Minibinder variants against a YceI-like protein

The target was a lipid/polyisoprenoid-binding YceI-like domain-containing protein from Chloroflexota.

Target sequence: MSWKIDSAHSEINFSVRHLMVSNVRGRFERFSGVVNFDEENPQNSSVEVQIEAASINTREPQRDAHLRSPDFLNADQFPYLMFKSKRIEVLDDSHGRIIGDLTIRDVTREVVLDVVYNGKVKSPFGFTTAGFSASTKINRKDWGLVWNVALETGGVLVGEEINIQIEVELIHEQETEQAAAG

Starting binder sequence: EYSKDELAEKLLQALSDKNAIPMFPGYDEKEGGFQLLLLFSTEKAARAYIERIRGLNKRYKLQRIRDDNGKIWWLLEVRFFLTEEEVLEAAQ

In silico complex, binder last:
Amino acid sequence: MSWKIDSAHSEINFSVRHLMVSNVRGRFERFSGVVNFDEENPQNSSVEVQIEAASINTREPQRDAHLRSPDFLNADQFPYLMFKSKRIEVLDDSHGRIIGDLTIRDVTREVVLDVVYNGKVKSPFGFTTAGFSASTKINRKDWGLVWNVALETGGVLVGEEINIQIEVELIHEQETEQAAAG
Amino acid sequence: EYSKDELAEKLLQALSDKNAIPMFPGYDEKEGGFQLLLLFSTEKAARAYIERIRGLNKRYKLQRIRDDNGKIWWLLEVRFFLTEEEVLEAAQ
């Protein structure tokens, strides 16, 4: 059955640390995708998402410009981050994993998303919505995002680990609701 | 009242500079004060920023640094010793 991403109620967030005490948090404002959510057999589901690199937003224009530059996302040359699922593992009624390929710039690496199914709600207007939370941690160096500065005191200015947190709502129109695990 | 993190963000916004890339605003609970780490591509831009903030109660350290691509930056570490009221006044 065809479920669609409700981008108005979905978020793709990330964070990175400096010296274990400070965080930069941001999100990507524009993304779209195709989801095939099979409620009865969740392992048969699939997802493919593209994310506009230039929509990166950390609430600081100069930092956002640097993140779009060749030092980081190089958004002029690589306008999209891409994720395509390869396999879905069901752990229980509300927990699963999506194994897929994440492309940043010209580099593709496999990642594992830890997924929680938050349930679904039937609208009196004939829509059913299903909510999911997904998270993972990546090392940005695996995609060649290596920009950093060595400090006189030892260590580096920017952490390598990027925490990713995703909140997604899916909408199913005019079809009967179907049980799902994402 | 605002949290320390909220105040640090307000201070960053109030003291933003088109020549500065802000890295990590925050409040240092151990030593006190609001910390900004700012990157400038030239020493002149960094020194102009220091002059701009000269009336605020602060300490700073300016360093010449090299990134992994070989580009030279000027890292300004600034610690501001301001009350909540002083931060909010600066944000106006």

All structures and binding outcomes here were predicted by computation, and none was measured.

Step 1, Ala20Ser+Ile21Leu+Phe24Thr, was predicted to weaken binding relative to the starting design, which remained the template. Binder Ile21 had rested against target Arg63 and His66, and binder Phe24 against target Arg17, His18, Ser22, Val24 and Leu157. The variant could not be placed reliably, leaving its contacts and each mutation's role unknown.

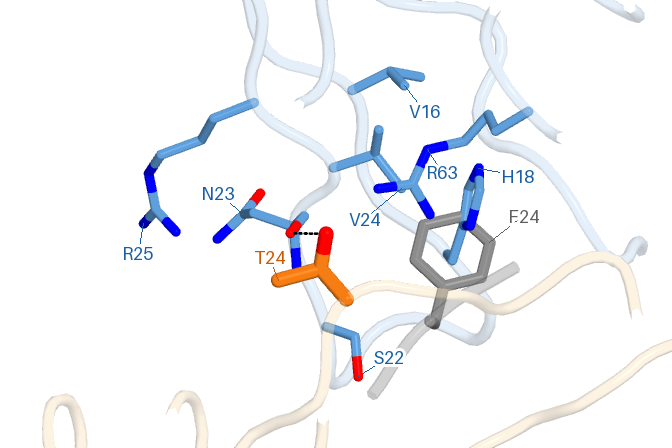
Phe24Thr near target His18, Ser22 and Val24, with the old side chain gray, the new one orange and target residues blue. Dashes in these pictures mark polar contacts in a single prediction; the discussion ignores those that don't recur across predictions.

Step 2, Phe24Thr+Leu39Trp+Asp67Trp, was computed to be strongly unfavorable, again with an uncertain binding position. Binder Leu39 had touched target Trp147 and Leu157, and binder Asp67 had hydrogen-bonded to that tryptophan. The bulky replacements may have crowded this patch, although Phe24Thr could also have contributed.

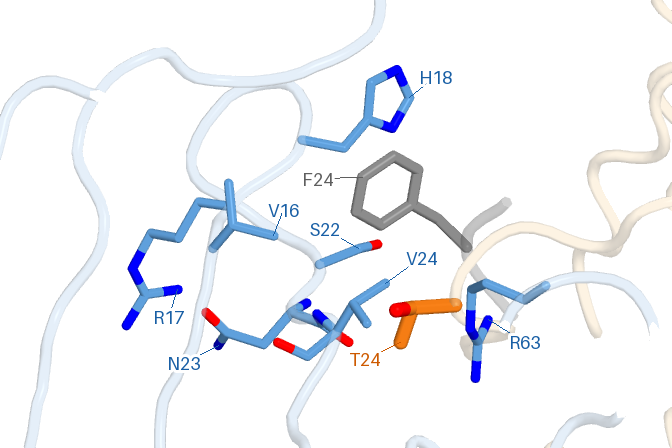
Phe24Thr, with the variant overlaid on the earlier pose, near target Arg17, His18 and Val24.

With Leu12Glu in step 3, the modelled interaction got much stronger, and this variant became the template. Like the leucine, Glu12 in the binder's first helix lay against target Glu60, but it added a salt bridge to target Arg63. Binder Asp5 and Glu9 also gained bridges to target Arg25 and Arg59, respectively. These pairings apparently outweighed repulsion between the neighboring glutamates.

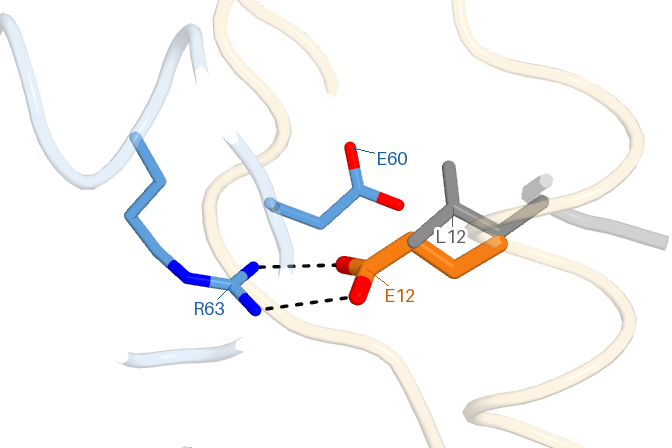
Leu12Glu beside target Glu60 and Arg63.

Step 4 introduced Pro25Leu+Gln35Met+Asn69Tyr and was predicted to weaken binding greatly. In a binder loop, Tyr69 replaced a hydrogen bond to target Asp71 with packing against target Asp71, Val146 and Trp147. The binder shifted, and its first helix lost the bridges to target Arg25 and Arg59. That probably cost more than the new packing supplied.

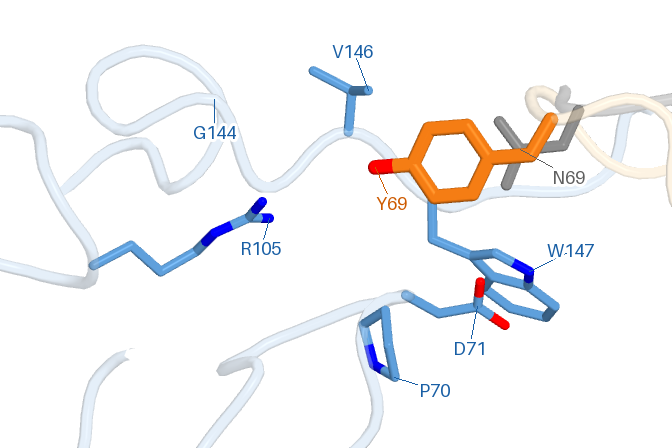
Asn69Tyr near target Asp71, Val146 and Trp147.

Lys18Asp+Phe24Gly+Asp68Asn, step 5, left predicted binding about the same and was not kept. Gly24 in the binder's first strand gave up the ring's broad packing but made a backbone hydrogen bond to target Ser22. Binder Asp18 gained a backbone hydrogen bond to target Gln62, and binder Asn68 bonded to the backbone of target Val146 and Asn148. The added bonds may have offset the missing ring.

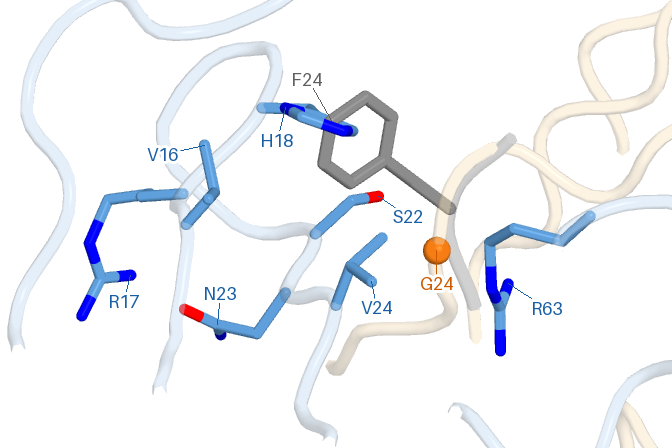
Phe24Gly beside target Val16, Arg17, His18, Ser22 and Val24.

Step 6, Ile65Val, was computed to be favorable and entered the template. The smaller side chain, on the binder's third strand, still sat against target Val149, while binder Gln63 gained contact with target Glu152. Trimming the side chain may have let this strand settle better against the target loop.

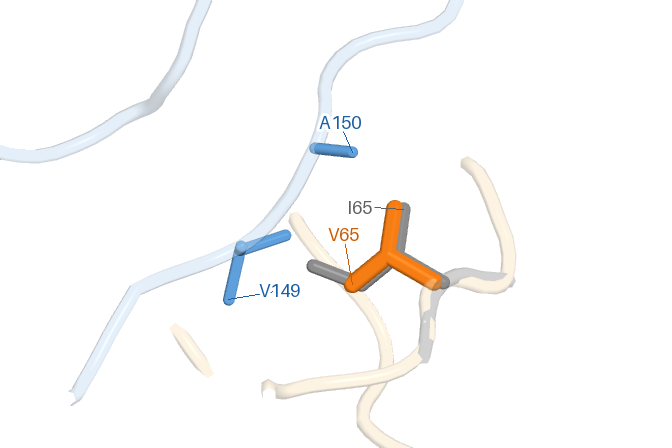
Ile65Val next to target Val149 and Ala150.

Asp5Ala in step 7 was computed to be neutral, so the template stood. Neither side chain held a steady target contact here, and in the variant binder Glu9 paired with target Arg25. The helix seemed able to serve that arginine with another acid.

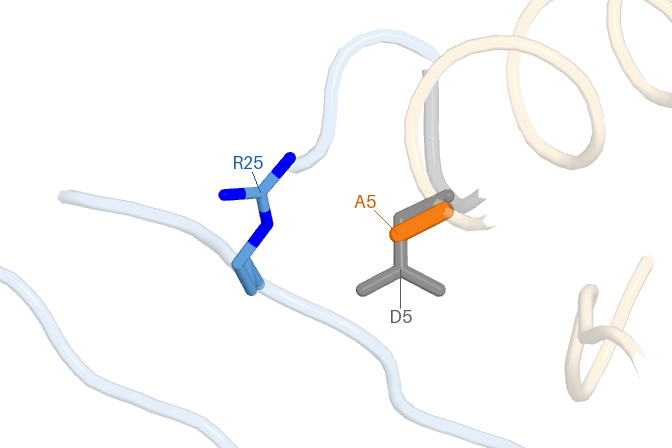
Asp5Ala near target Arg25.

Step 8, Gln63His, made little difference to the modelled interaction and was set aside. On the binder's third strand, histidine only grazed target Glu152, where glutamine had packed, and binder Lys61 lost its salt bridge to the same residue. These contacts therefore appeared to contribute little.

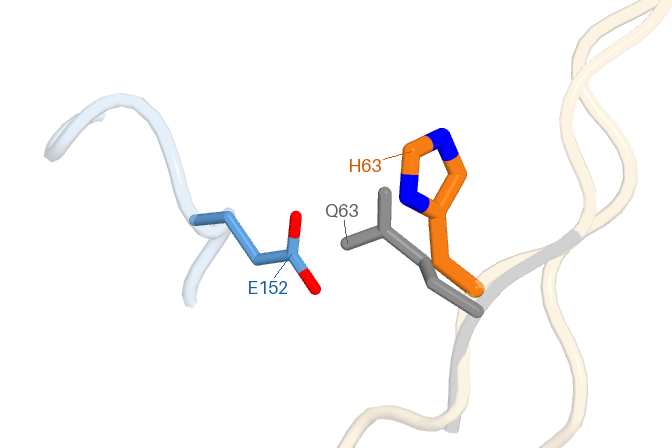
Gln63His beside target Glu152.

In step 9, Pro25Gln made the modelled interaction much weaker. Pro25, on the binder's first strand, had only brushed target Ser22, Asn23, Val24 and Arg63, and glutamine scarcely reached target Glu60. Yet the binder's first helix lost its bridges to target Arg59 and Arg63. Proline's constrained backbone may have helped position the surrounding interface.

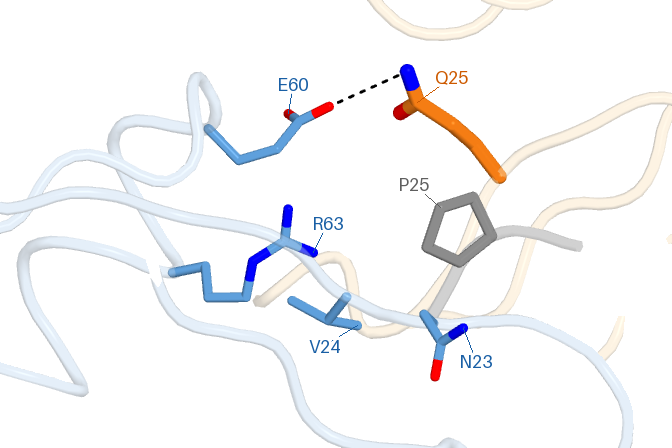
Pro25Gln near target Asn23, Val24, Glu60 and Arg63.

Step 10, Ser16Arg+Arg66Phe+Asp68Thr, was predicted to strengthen binding, and all three joined the template. Binder Ser16 had hardly met target Glu60, whereas arginine reached from the loop to form a salt bridge with it, hydrogen-bond to the backbone of target Arg59 and lie against target Pro61. Binder Thr68 kept the hydrogen bonds to target Asn148 and added packing against target Trp147, while binder position 66 stayed peripheral. Both the charge pairing and the packing plausibly helped, but neither was tested alone.

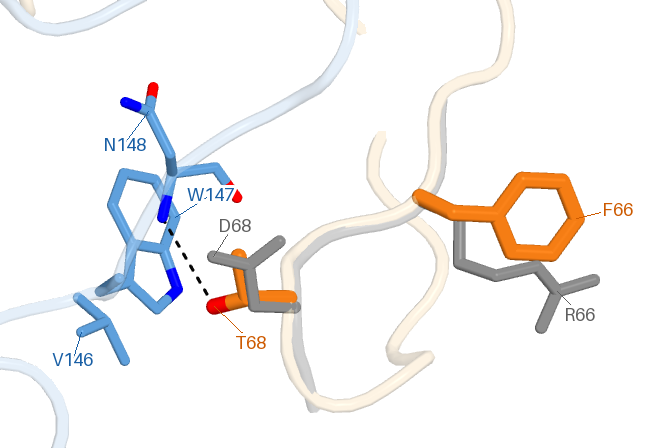
Asp68Thr and Arg66Phe with target Val146, Trp147 and Asn148.

Ile21Arg+Met23Gln+Leu37Ala, step 11, was computed to be highly unfavorable. Binder Arg21 added a hydrogen bond to target His66, but binder Gln23 lacked methionine's packing against target Trp147 and Leu157, and binder Ala37 no longer reached target His18. The bridge from binder Glu12 to target Arg63 also disappeared. Lost nonpolar packing on the binder's strands was a likely cause, though no single mutation could be blamed.

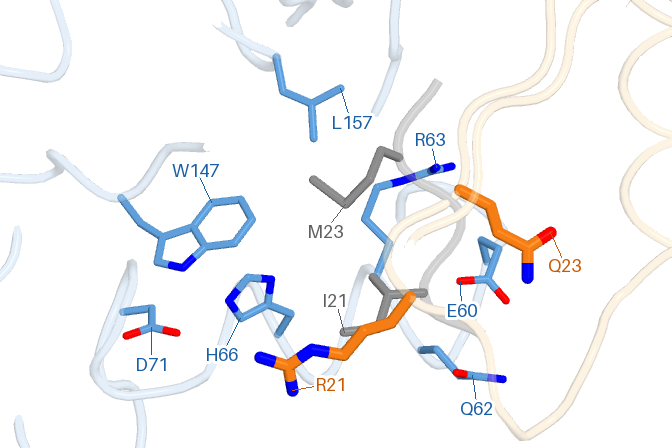
Met23Gln and Ile21Arg among target Arg63, His66, Trp147 and Leu157.

Step 12, Leu39Tyr, was predicted to weaken binding sharply. On the binder's second strand, tyrosine retained leucine's contacts with target Trp147 and Leu157 and added a hydrogen bond to target His66. However, binder Met23 came away from target Trp147, and binder Pro22 lost its packing against target Arg63. The larger ring probably displaced its neighbors, at a cost the new bond could not repay.

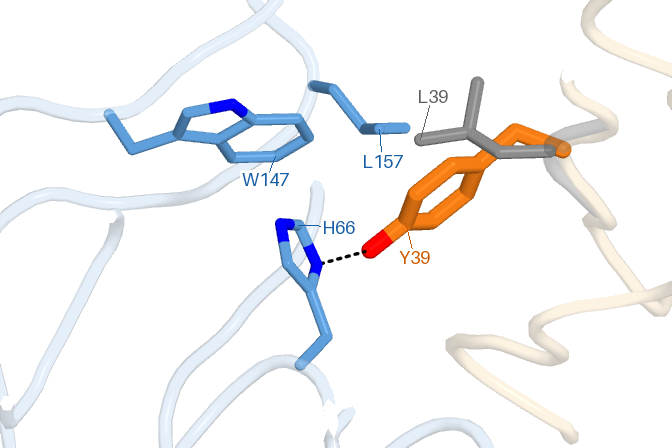
Leu39Tyr beside target His66, Trp147 and Leu157.

The mutation in step 13 was Pro25His, and the modelled interaction got far weaker. Histidine found no lasting target contact, and the binder's first helix lost its bridges to target Arg25 and Arg59. As with leucine and glutamine here, binder Glu12 also stopped packing against target Glu60, supporting a structural role for the proline.

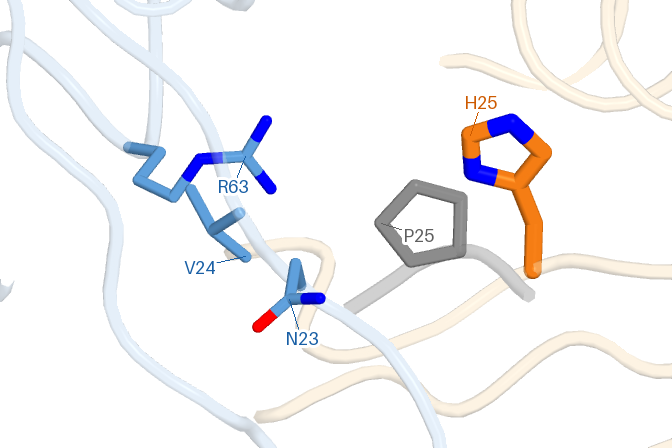
Pro25His near target Asn23, Val24 and Arg63.

Step 14, Phe66Trp, left predicted binding essentially unchanged and was not adopted. From the binder's third strand, either ring only skimmed target Asn148, Val149 and Ala150, so the extra bulk apparently found nothing to grip.

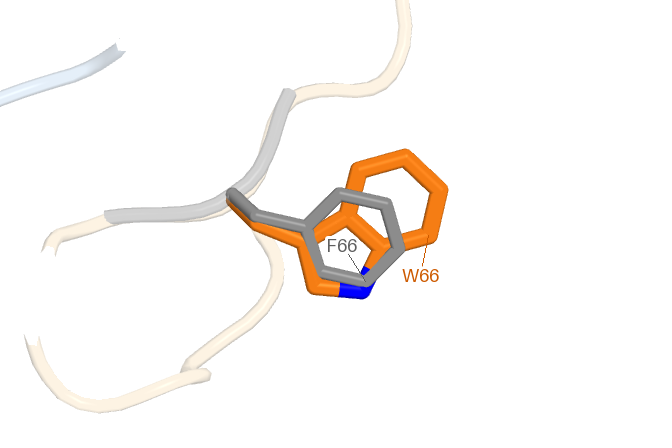
Phe66Trp, with no target residue close enough to draw.

Ala48Arg in step 15 was computed to be neutral, leaving the template as it was. Neither residue engaged the target steadily from the binder's second helix, which likely explained why the added charge mattered little.

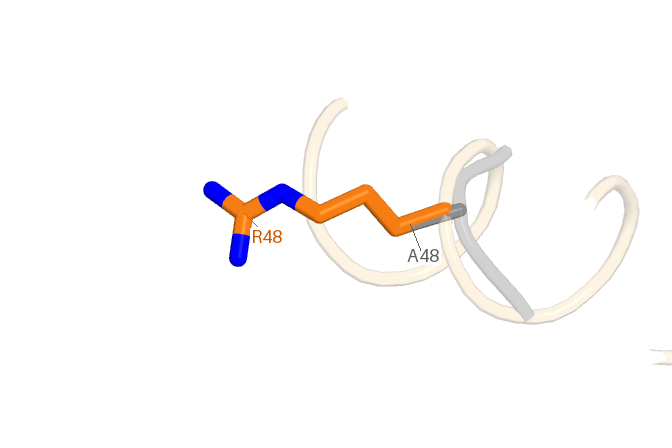
Ala48Arg, with no target residue within drawing range.

Step 16, Arg16Asp+Met23Tyr+Thr68Ser, was computed to be unfavorable. Binder Asp16 put a negative charge beside target Glu60 in place of a salt bridge. Binder Tyr23 left target Trp147 and Leu157 for target Val24, Arg63 and His66, while binder Ser68 kept threonine's hydrogen bonds without its packing. Repulsion and reduced cover of the target tryptophan could both have contributed.

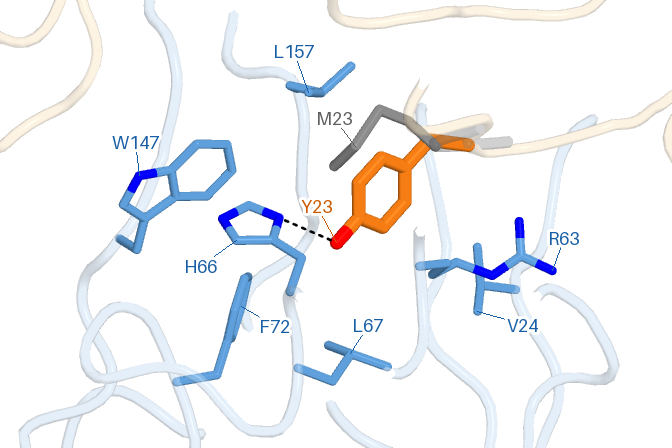
Met23Tyr among target Val24, Arg63, His66, Trp147 and Leu157.

The best design overall was the template from step 10, carrying Leu12Glu+Ser16Arg+Ile65Val+Arg66Phe+Asp68Thr. It was predicted to bind much more strongly than the start, with a confidently modelled interface.

Final binder sequence: EYSKDELAEKLEQALRDKNAIPMFPGYDEKEGGFQLLLLFSTEKAARAYIERIRGLNKRYKLQRVFDTNGKIWWLLEVRFFLTEEEVLEAAQ

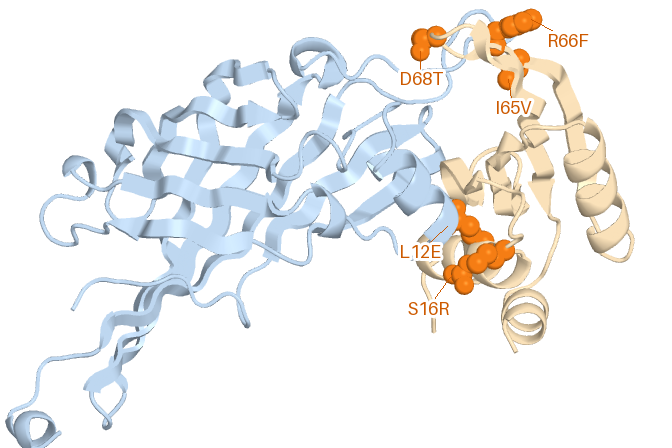
The final complex, with the target pale blue, the binder pale orange and side chains that differ from the start as orange spheres.

Around target Arg59, Glu60 and Arg63, the predictions favored matched charges. Glutamate at binder position 12 had the clearest support, accompanied by an acid at 9. Arginine at binder position 16 belonged to a favorable combination, and aspartate there to an unfavorable one.

Around target Trp147, Val149 and Leu157, they favored moderately sized nonpolar side chains: binder Met23, Leu39 and Val65. Beside these, binder Asp67 hydrogen-bonded to target Trp147, and binder Thr68 to the backbone of target Asn148. Binder Phe24 covered the target's strands broadly, although glycine was tolerated in one combination.

The predictions argued against replacing binder Pro25, despite its light contact, and against aromatic bulk at binder position 39. Less certainly, since these appeared only in combinations, they disfavored threonine at binder position 24 and glutamine or tyrosine at 23. New contacts tended not to pay when they disturbed the first helix's salt bridges or the packing around target Trp147.